Interviewer: One arginine stands out on the helical face of this target, the terminase small subunit from Magnetospirillum fulvum, because the starting antibody Fv meets it with both side chains and backbone. Here are the sequences, numbered sequentially along each chain.

Target: MGTVNASQEPGREEIESALAEASRIKQDTLSFMQAAEKADNVFIRRNEGKPEGYTETPYGAALVGARESVDRLMIVISSLTRLQRSHATMFAADFRELLREIERARVTLAGLGTPPDSEDDDDEEED

Starting Fv: VH: QVQLQQSGPELEKPGASVKISCKASGYTFTYYSMNWVKQSHGKSLEWIGLIIPNSGRTSYNQKFRGKATLTVDKSSSTAYMDLLSLTSEDSAVYFCARDGMVLWAFAYWGSGTPVTVSS VL: DIELTQSPAIMSASPGEKVTMTCSASSSVLGIHWYQQKSGTSPKRWIYDTSKLASGVPGRFSGSGSGNSYSLTISSVEAEDDATYYCQQSDEFPFTFGSGTKVEIK

Modelled complex:
Amino acid sequence: MGTVNASQEPGREEIESALAEASRIKQDTLSFMQAAEKADNVFIRRNEGKPEGYTETPYGAALVGARESVDRLMIVISSLTRLQRSHATMFAADFRELLREIERARVTLAGLGTPPDSEDDDDEEED
Amino acid sequence: QVQLQQSGPELEKPGASVKISCKASGYTFTYYSMNWVKQSHGKSLEWIGLIIPNSGRTSYNQKFRGKATLTVDKSSSTAYMDLLSLTSEDSAVYFCARDGMVLWAFAYWGSGTPVTVSS
Amino acid sequence: DIELTQSPAIMSASPGEKVTMTCSASSSVLGIHWYQQKSGTSPKRWIYDTSKLASGVPGRFSGSGSGNSYSLTISSVEAEDDATYYCQQSDEFPFTFGSGTKVEIK
């Protein structure tokens, strides 16, 4: 059938697969956010003296959404890591909720698109 | 310039509650999580939790569930931490800290709020 | 929780000496951040993502490591380096810190 049985607890391979996927999505989302923040900072500098302009940056909405997605994903990763370390499992319903959070994060990442070009000038370090 | 301005020192009795504020300026408040860190005796650091200002979602270190409550007021760019049912073990300096966008490396720290609980 | 063990807890050094301190993680992590704290002040981000120096950090500082084992090195200590250095992981909740290495400069 190929569908997840609603009453079965996840096996170790399912837990490991979910953890790997969540971790990959987190890393890719963070990579986008780093590039997007740098691009927004360039935009803000170019629009100093125009307060209205810098409050609505090219990536502001995406950064807020991506941050929220990554922070929710950290909760998922922590839960799965605890199960893996303790050789434990969880109720099927709880695991399905974690999978839904992973899927939401995947959709968010896909919606971010191509990372912006982060090559600007020599001032790229975080303050 | 990023600044995190914390409320001043607190002296309290056991069983009391305290609310610590952290007013952020110099950046877009909703872009970053706000973290809280406890430092006992000026030696050890413990992460209490974080709050995502846009949604108000929180993540707590389990050690602090029931002890600390994190909130924000987006209109004033201010984060708050309530400490409940104080004991002498809660005597510490409490910091707010803004993470870095990418790595949760705390790039900016408040000046700290000393809390003293004396019986 | 990922436990971070710092060693040594306290060390003394004379100006010009090379100092190395370690941070061992109970589980493999992707990187470690380091903070410098002087007595009576807030911690300052010093090294992030294992080896990247925060703004204003002198070039005599370096960070290295991978997996479970990380270090902070000061190639030639100066009096201003008298402080406590903390490592921190951000791979999973709860974020955790080491107990610190106090560097005393004579």

What surrounds that arginine?

Designer: Every structure and binding effect here is inferred by computation, not observed. The arginine is target R67, engaged by VH S33, D99 and M101. Nearby, VH W104 covers target L30, V70 and M74, while VL F93 and F95 also lie against M74. VL E92 pairs with target R85.

Interviewer: What happens with VH A107K plus VL S27R/Y48I?

Designer: That mutant is predicted to be severely damaging, with no reliable placement on the target. Originally, VH A107 in CDR-H3 grazes target E126, framework VL Y48 has no lasting contact, and VL S27 in CDR-L1 hydrogen-bonds to target R85. An arginine there might repel R85, but the swaps cannot be separated.

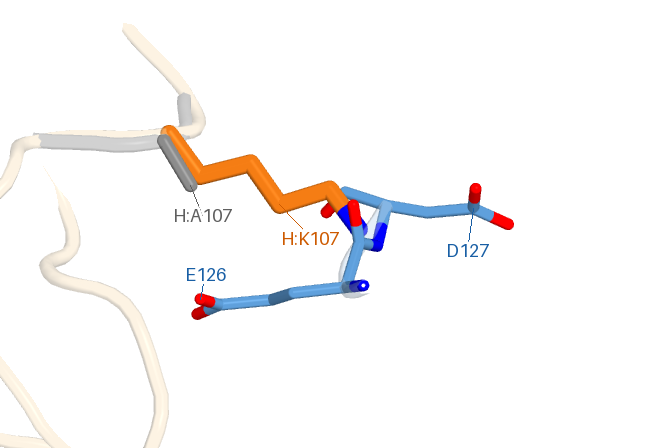
VH A107K is overlaid on the earlier pose near target E126 and D127, with the old side chain gray, the new one orange and target residues blue. Throughout, dashed lines are the polar contacts of just the one model drawn; the text counts only contacts that most of the models share.

Interviewer: And VH Y32G/D99R?

Designer: Binding is predicted to weaken sharply, and no dependable complex emerges. Glycine removes the CDR-H1 hydroxyl that bonds to target E37. In CDR-H3, the salt-bridge partner of target R67 becomes another positive charge, a plausible source of repulsion.

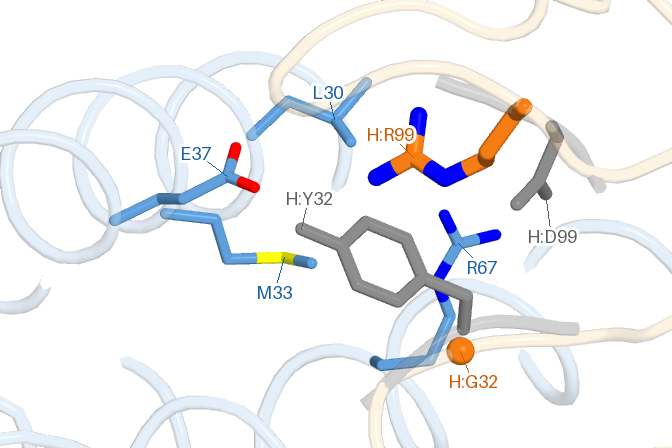
VH Y32G/D99R is overlaid on the earlier pose with target L30, M33, E37 and R67.

Interviewer: How about VH L50I with VL S55T?

Designer: The pair is predicted to be tolerated, with essentially no change. Before and after, these CDR-H2 and CDR-L2 positions only brush target D71 and E125, respectively. VH Y31 and Y32 lose hydrogen bonds while VH S59 gains packing against target I75, among other additions. The starting Fv remains the working design.

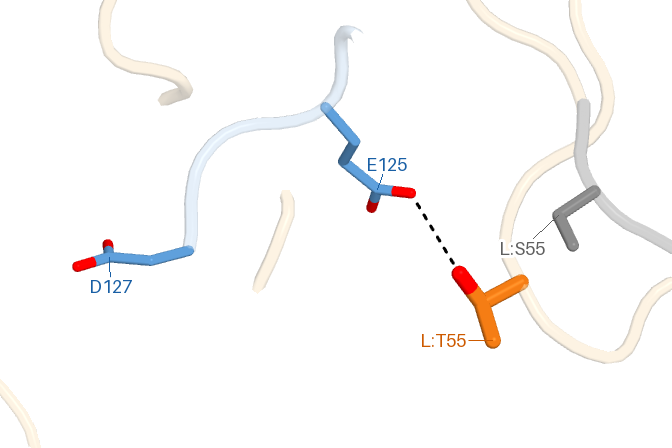
VL S55T appears beside target E125 and D127.

Interviewer: What does VL L30N/E92D/P94R do?

Designer: It is predicted to be highly damaging, leaving the binding geometry unresolved. VL L30 in CDR-L1 and P94 in CDR-L3 have little target contact, but E92 forms the salt bridge to target R85. Aspartate keeps the charge with less reach, and replacing the proline could reshape the loop.

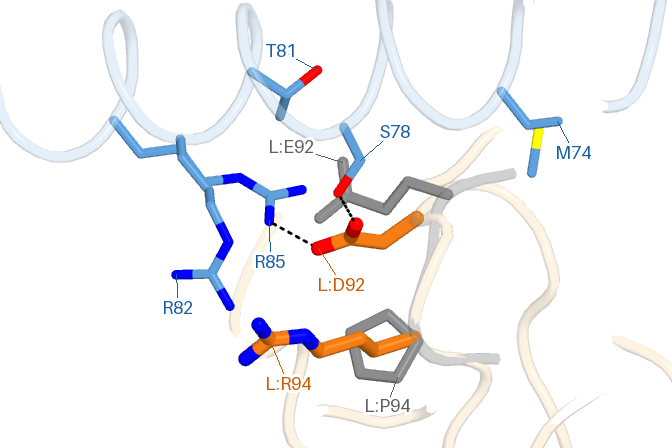
VL E92D/P94R is shown with target M74, S78, T81, R82 and R85.

Interviewer: Suppose VL S55T is paired with VL D91I.

Designer: That is predicted to weaken binding greatly; the Fv finds no convincing position. Since S55T is tolerated in another pairing, suspicion falls on D91I in CDR-L3. The aspartate only skims target K26 and M74, so its contacts don't explain so large a loss.

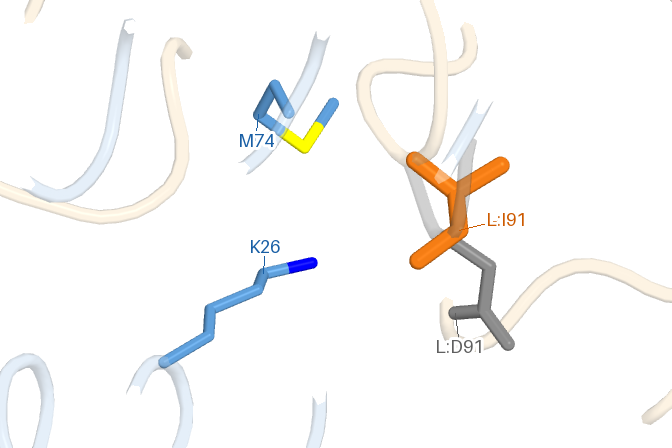
VL D91I is drawn with target K26 and M74.

Interviewer: And VH M101K with VL D91N?

Designer: This mutant is predicted to be very damaging, again without a trustworthy complex. VH M101 rests against target M33, E37 and L63, with its backbone bonded to R67. Lysine would bring a charge into that partly oily patch, although neutralizing VL D91 may matter too.

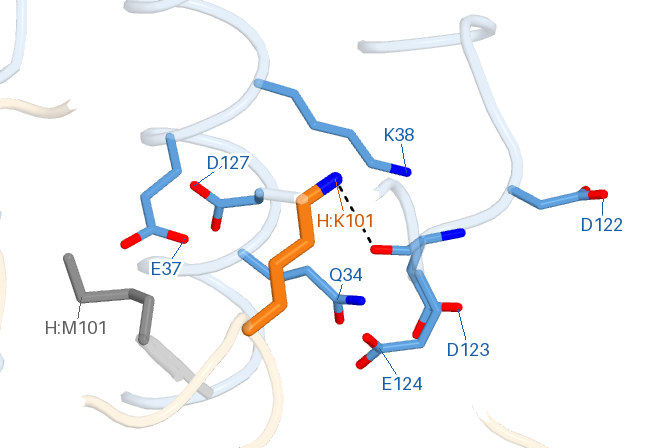
VH M101K appears with target Q34, E37, K38, D122, D123, E124 and D127.

Interviewer: What about VH S33A/M101I?

Designer: Together they are predicted to weaken binding drastically, and the placement becomes uncertain. Alanine in CDR-H1 cannot make the serine's hydrogen bond to target R67. Isoleucine stays hydrophobic, but branches beside a backbone that also binds R67, possibly crowding it.

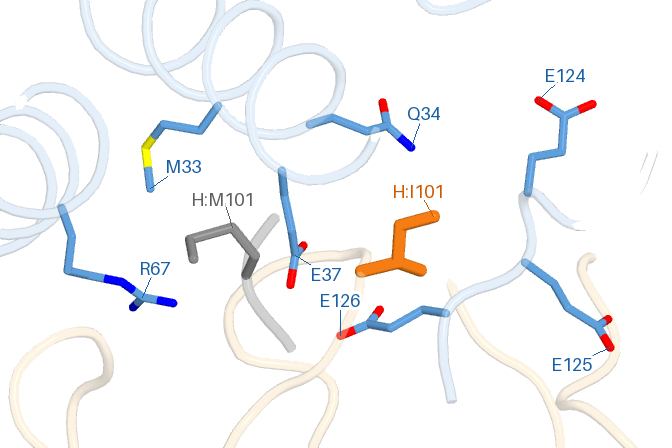
VH M101I is overlaid on the earlier pose with target M33, Q34, E37, R67 and E124 to E126.

Interviewer: How does VH Y108I with VL F95E fare?

Designer: It is predicted to be strongly damaging, with no credible bound arrangement. VH Y108, at the end of CDR-H3, merely brushes target D127. VL F95 in CDR-L3 covers target M74, and glutamate would probably be a poor partner for that nonpolar side chain.

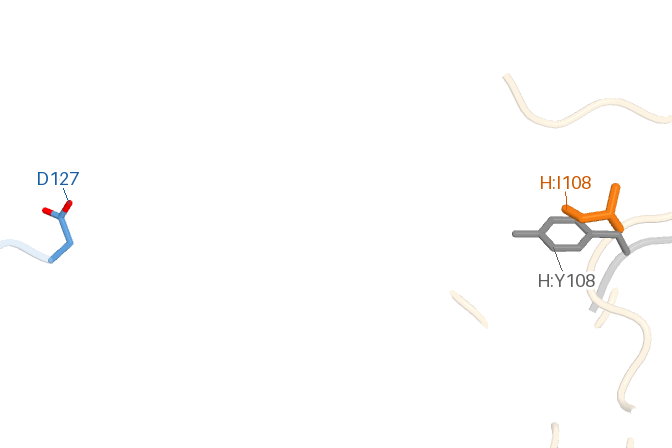
VH Y108I is shown near target D127.

Interviewer: Take VH G100L/L103H with VL F93Y.

Designer: That combination is predicted to be advantageous and becomes the working design. In CDR-H3, G100 only grazes target E126, whereas L100 packs against it and makes a backbone hydrogen bond to R67. Position 103 has no stable contact before or after. In CDR-L3, Y93 keeps the phenylalanine's contacts with target M74, I75 and S78 and adds a hydrogen bond to D71. These gains may outweigh the bonds lost from VH Y31 and Y32, though no single swap can be credited.

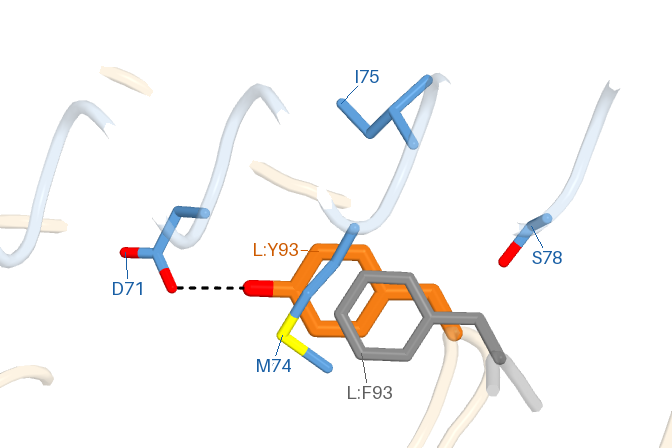
VL F93Y is drawn with target D71, M74, I75 and S78.

Interviewer: From there, what about VH Y31D with VL S27A?

Designer: The pair is predicted to strengthen binding, so the working design takes both. Locally, contacts shrink: VH position 31 in CDR-H1 keeps target V64 but leaves G60, and VL A27 gives up the bond to R85. VH S33 also releases target R67. However, VH R57 gains a salt bridge to target E101 and VH M101 reaches V64, so the benefit may come from a small repositioning.

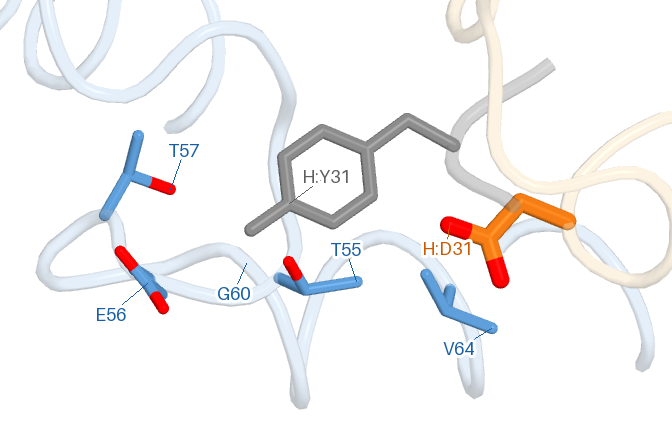
VH Y31D appears with target T55, E56, T57, G60 and V64.

Interviewer: And VH I52Y/R57Q in CDR-H2?

Designer: They are predicted to weaken binding and are not kept. VH Y52 hydrogen-bonds to target R67 but loses the isoleucine's packing against R72. VH Q57 bonds to target D71 and R72, relieving a like-charge encounter but surrendering the E101 salt bridge. VH S33 and W104 also lose their bonds to D71. New hydrogen bonds apparently do not repay those losses.

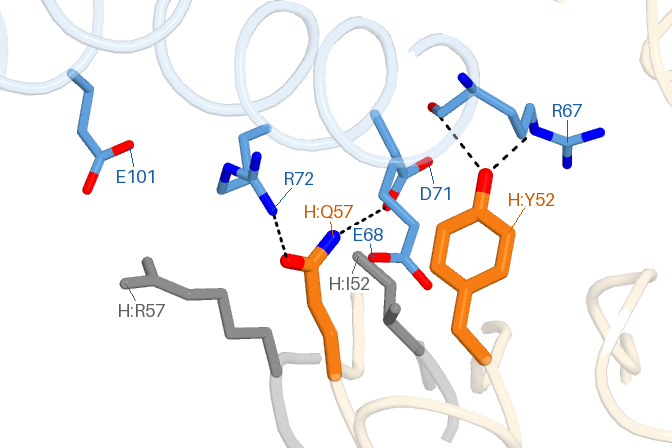
VH I52Y/R57Q is shown with target R67, E68, D71, R72 and E101.

Interviewer: What comes of VH D99G/M101L?

Designer: This mutant is predicted to be advantageous and is carried forward, even though glycine abandons the salt bridge to target R67. VH L101 keeps what the methionine touches by this stage, target Y54, L63, V64 and R67, including the backbone bond. VH V102 gains packing against target L63, and VH W104 against M33. Perhaps the altered CDR-H3 settles more snugly.

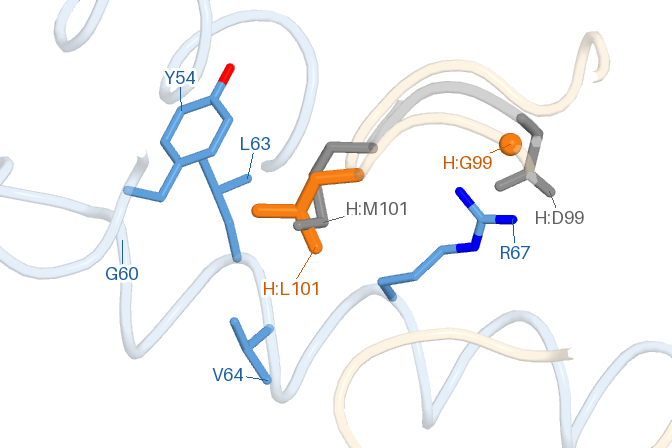
VH D99G/M101L is drawn with target Y54, G60, L63, V64 and R67.

Interviewer: What about VH H103G with VL E92L?

Designer: Those swaps are predicted to be severely damaging, and no reliable complex forms. In the working design, VH H103 now leans on target E37 and hydrogen-bonds to it, while VL E92 pairs with R85. Neither replacement can supply those polar interactions, so either could be responsible.

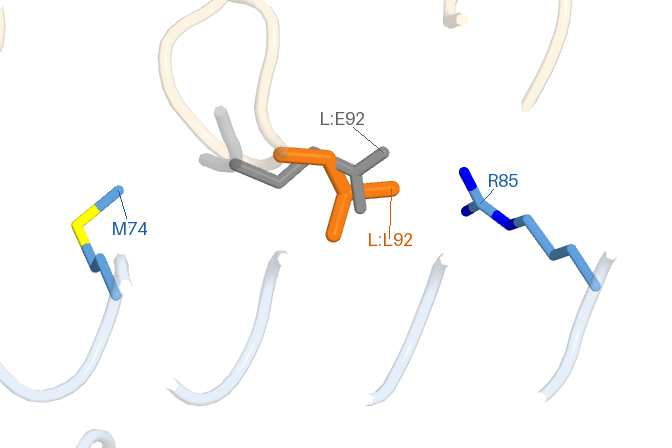
VL E92L is overlaid on the earlier pose with target M74 and R85.

Interviewer: And VH L100V with VL D91E/F95I?

Designer: Binding is predicted to weaken, so the working design stands. VH V100 retains the backbone bond to target R67, but VL E91 loses the one D91 now makes to K26, and VL I95 no longer holds M74. VH W104 gains target M74 and loses M33, while VH H103 loses its bond to E37. The disturbance seems to spread across both CDR3 loops.

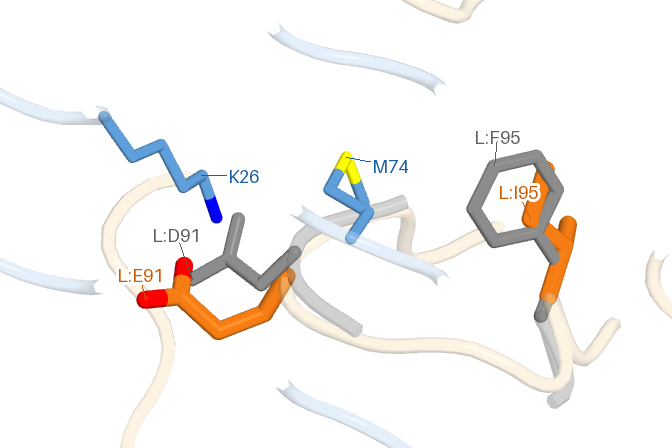
VL D91E/F95I appears with target K26 and M74.

Interviewer: How about VH S55D/L101Y?

Designer: The pair is predicted to weaken binding severely, leaving no dependable placement. VH S55 in CDR-H2 only skims target R72, whereas VH L101 nestles among target Y54, L63, V64 and R67. Tyrosine may be too bulky there, though the new aspartate could contribute.

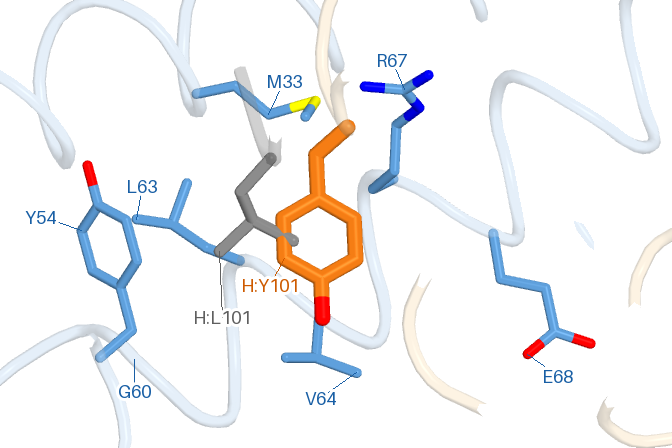
VH L101Y is overlaid on the earlier pose with target M33, Y54, G60, L63, V64, R67 and E68.

Interviewer: Which design is best overall?

Designer: The one carrying VH Y31D/D99G/G100L/M101L/L103H and VL S27A/F93Y. It is predicted to bind far better than the start, with a confidently modelled interface.

Final Fv: VH: QVQLQQSGPELEKPGASVKISCKASGYTFTDYSMNWVKQSHGKSLEWIGLIIPNSGRTSYNQKFRGKATLTVDKSSSTAYMDLLSLTSEDSAVYFCARGLLVHWAFAYWGSGTPVTVSS VL: DIELTQSPAIMSASPGEKVTMTCSASASVLGIHWYQQKSGTSPKRWIYDTSKLASGVPGRFSGSGSGNSYSLTISSVEAEDDATYYCQQSDEYPFTFGSGTKVEIK

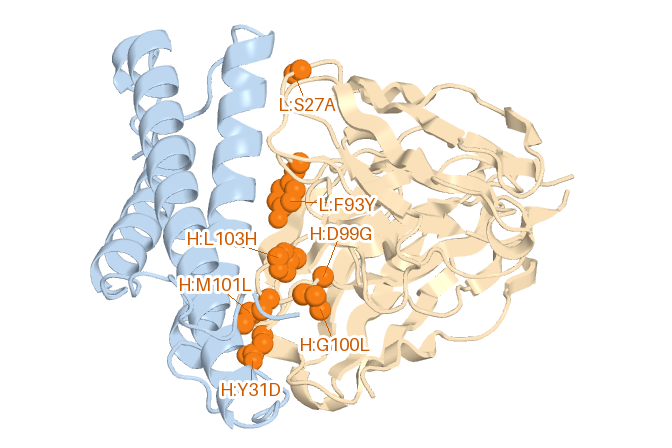
The whole final complex has the target in pale blue, the binder in pale orange and side chains that differ from the start as orange spheres.

Interviewer: So what does this target want from a binder?

Designer: The predictions favor a CDR-H3 that holds target R67 through backbone hydrogen bonds at VH 100 and 101; the salt bridge from position 99 is dispensable. Around it they favor hydrophobic side chains: leucine at VH 101, V102 against target M33 and L63, and W104 across L30, M33 and V70. Aromatics at VL 93 and 95 cover target M74, and VH I52 lies along E68, D71 and R72.

Polar partners complete the interface: VH H103 for target E37, VH S33 and W104 for D71, VH R57 for E97 and E101, and VL E92 for R85. The bonds from VL Y93 to target D71 and S78 are absent from the final model, so its ring looks like the steadier contribution.

Since every mutant combines swaps, the cautions are inferences. The predictions disfavor arginine at VH 99 or VL 27, facing target arginines, and lysine, isoleucine or tyrosine at VH 101. They also favor leaving VL D91, E92 and F95 in place.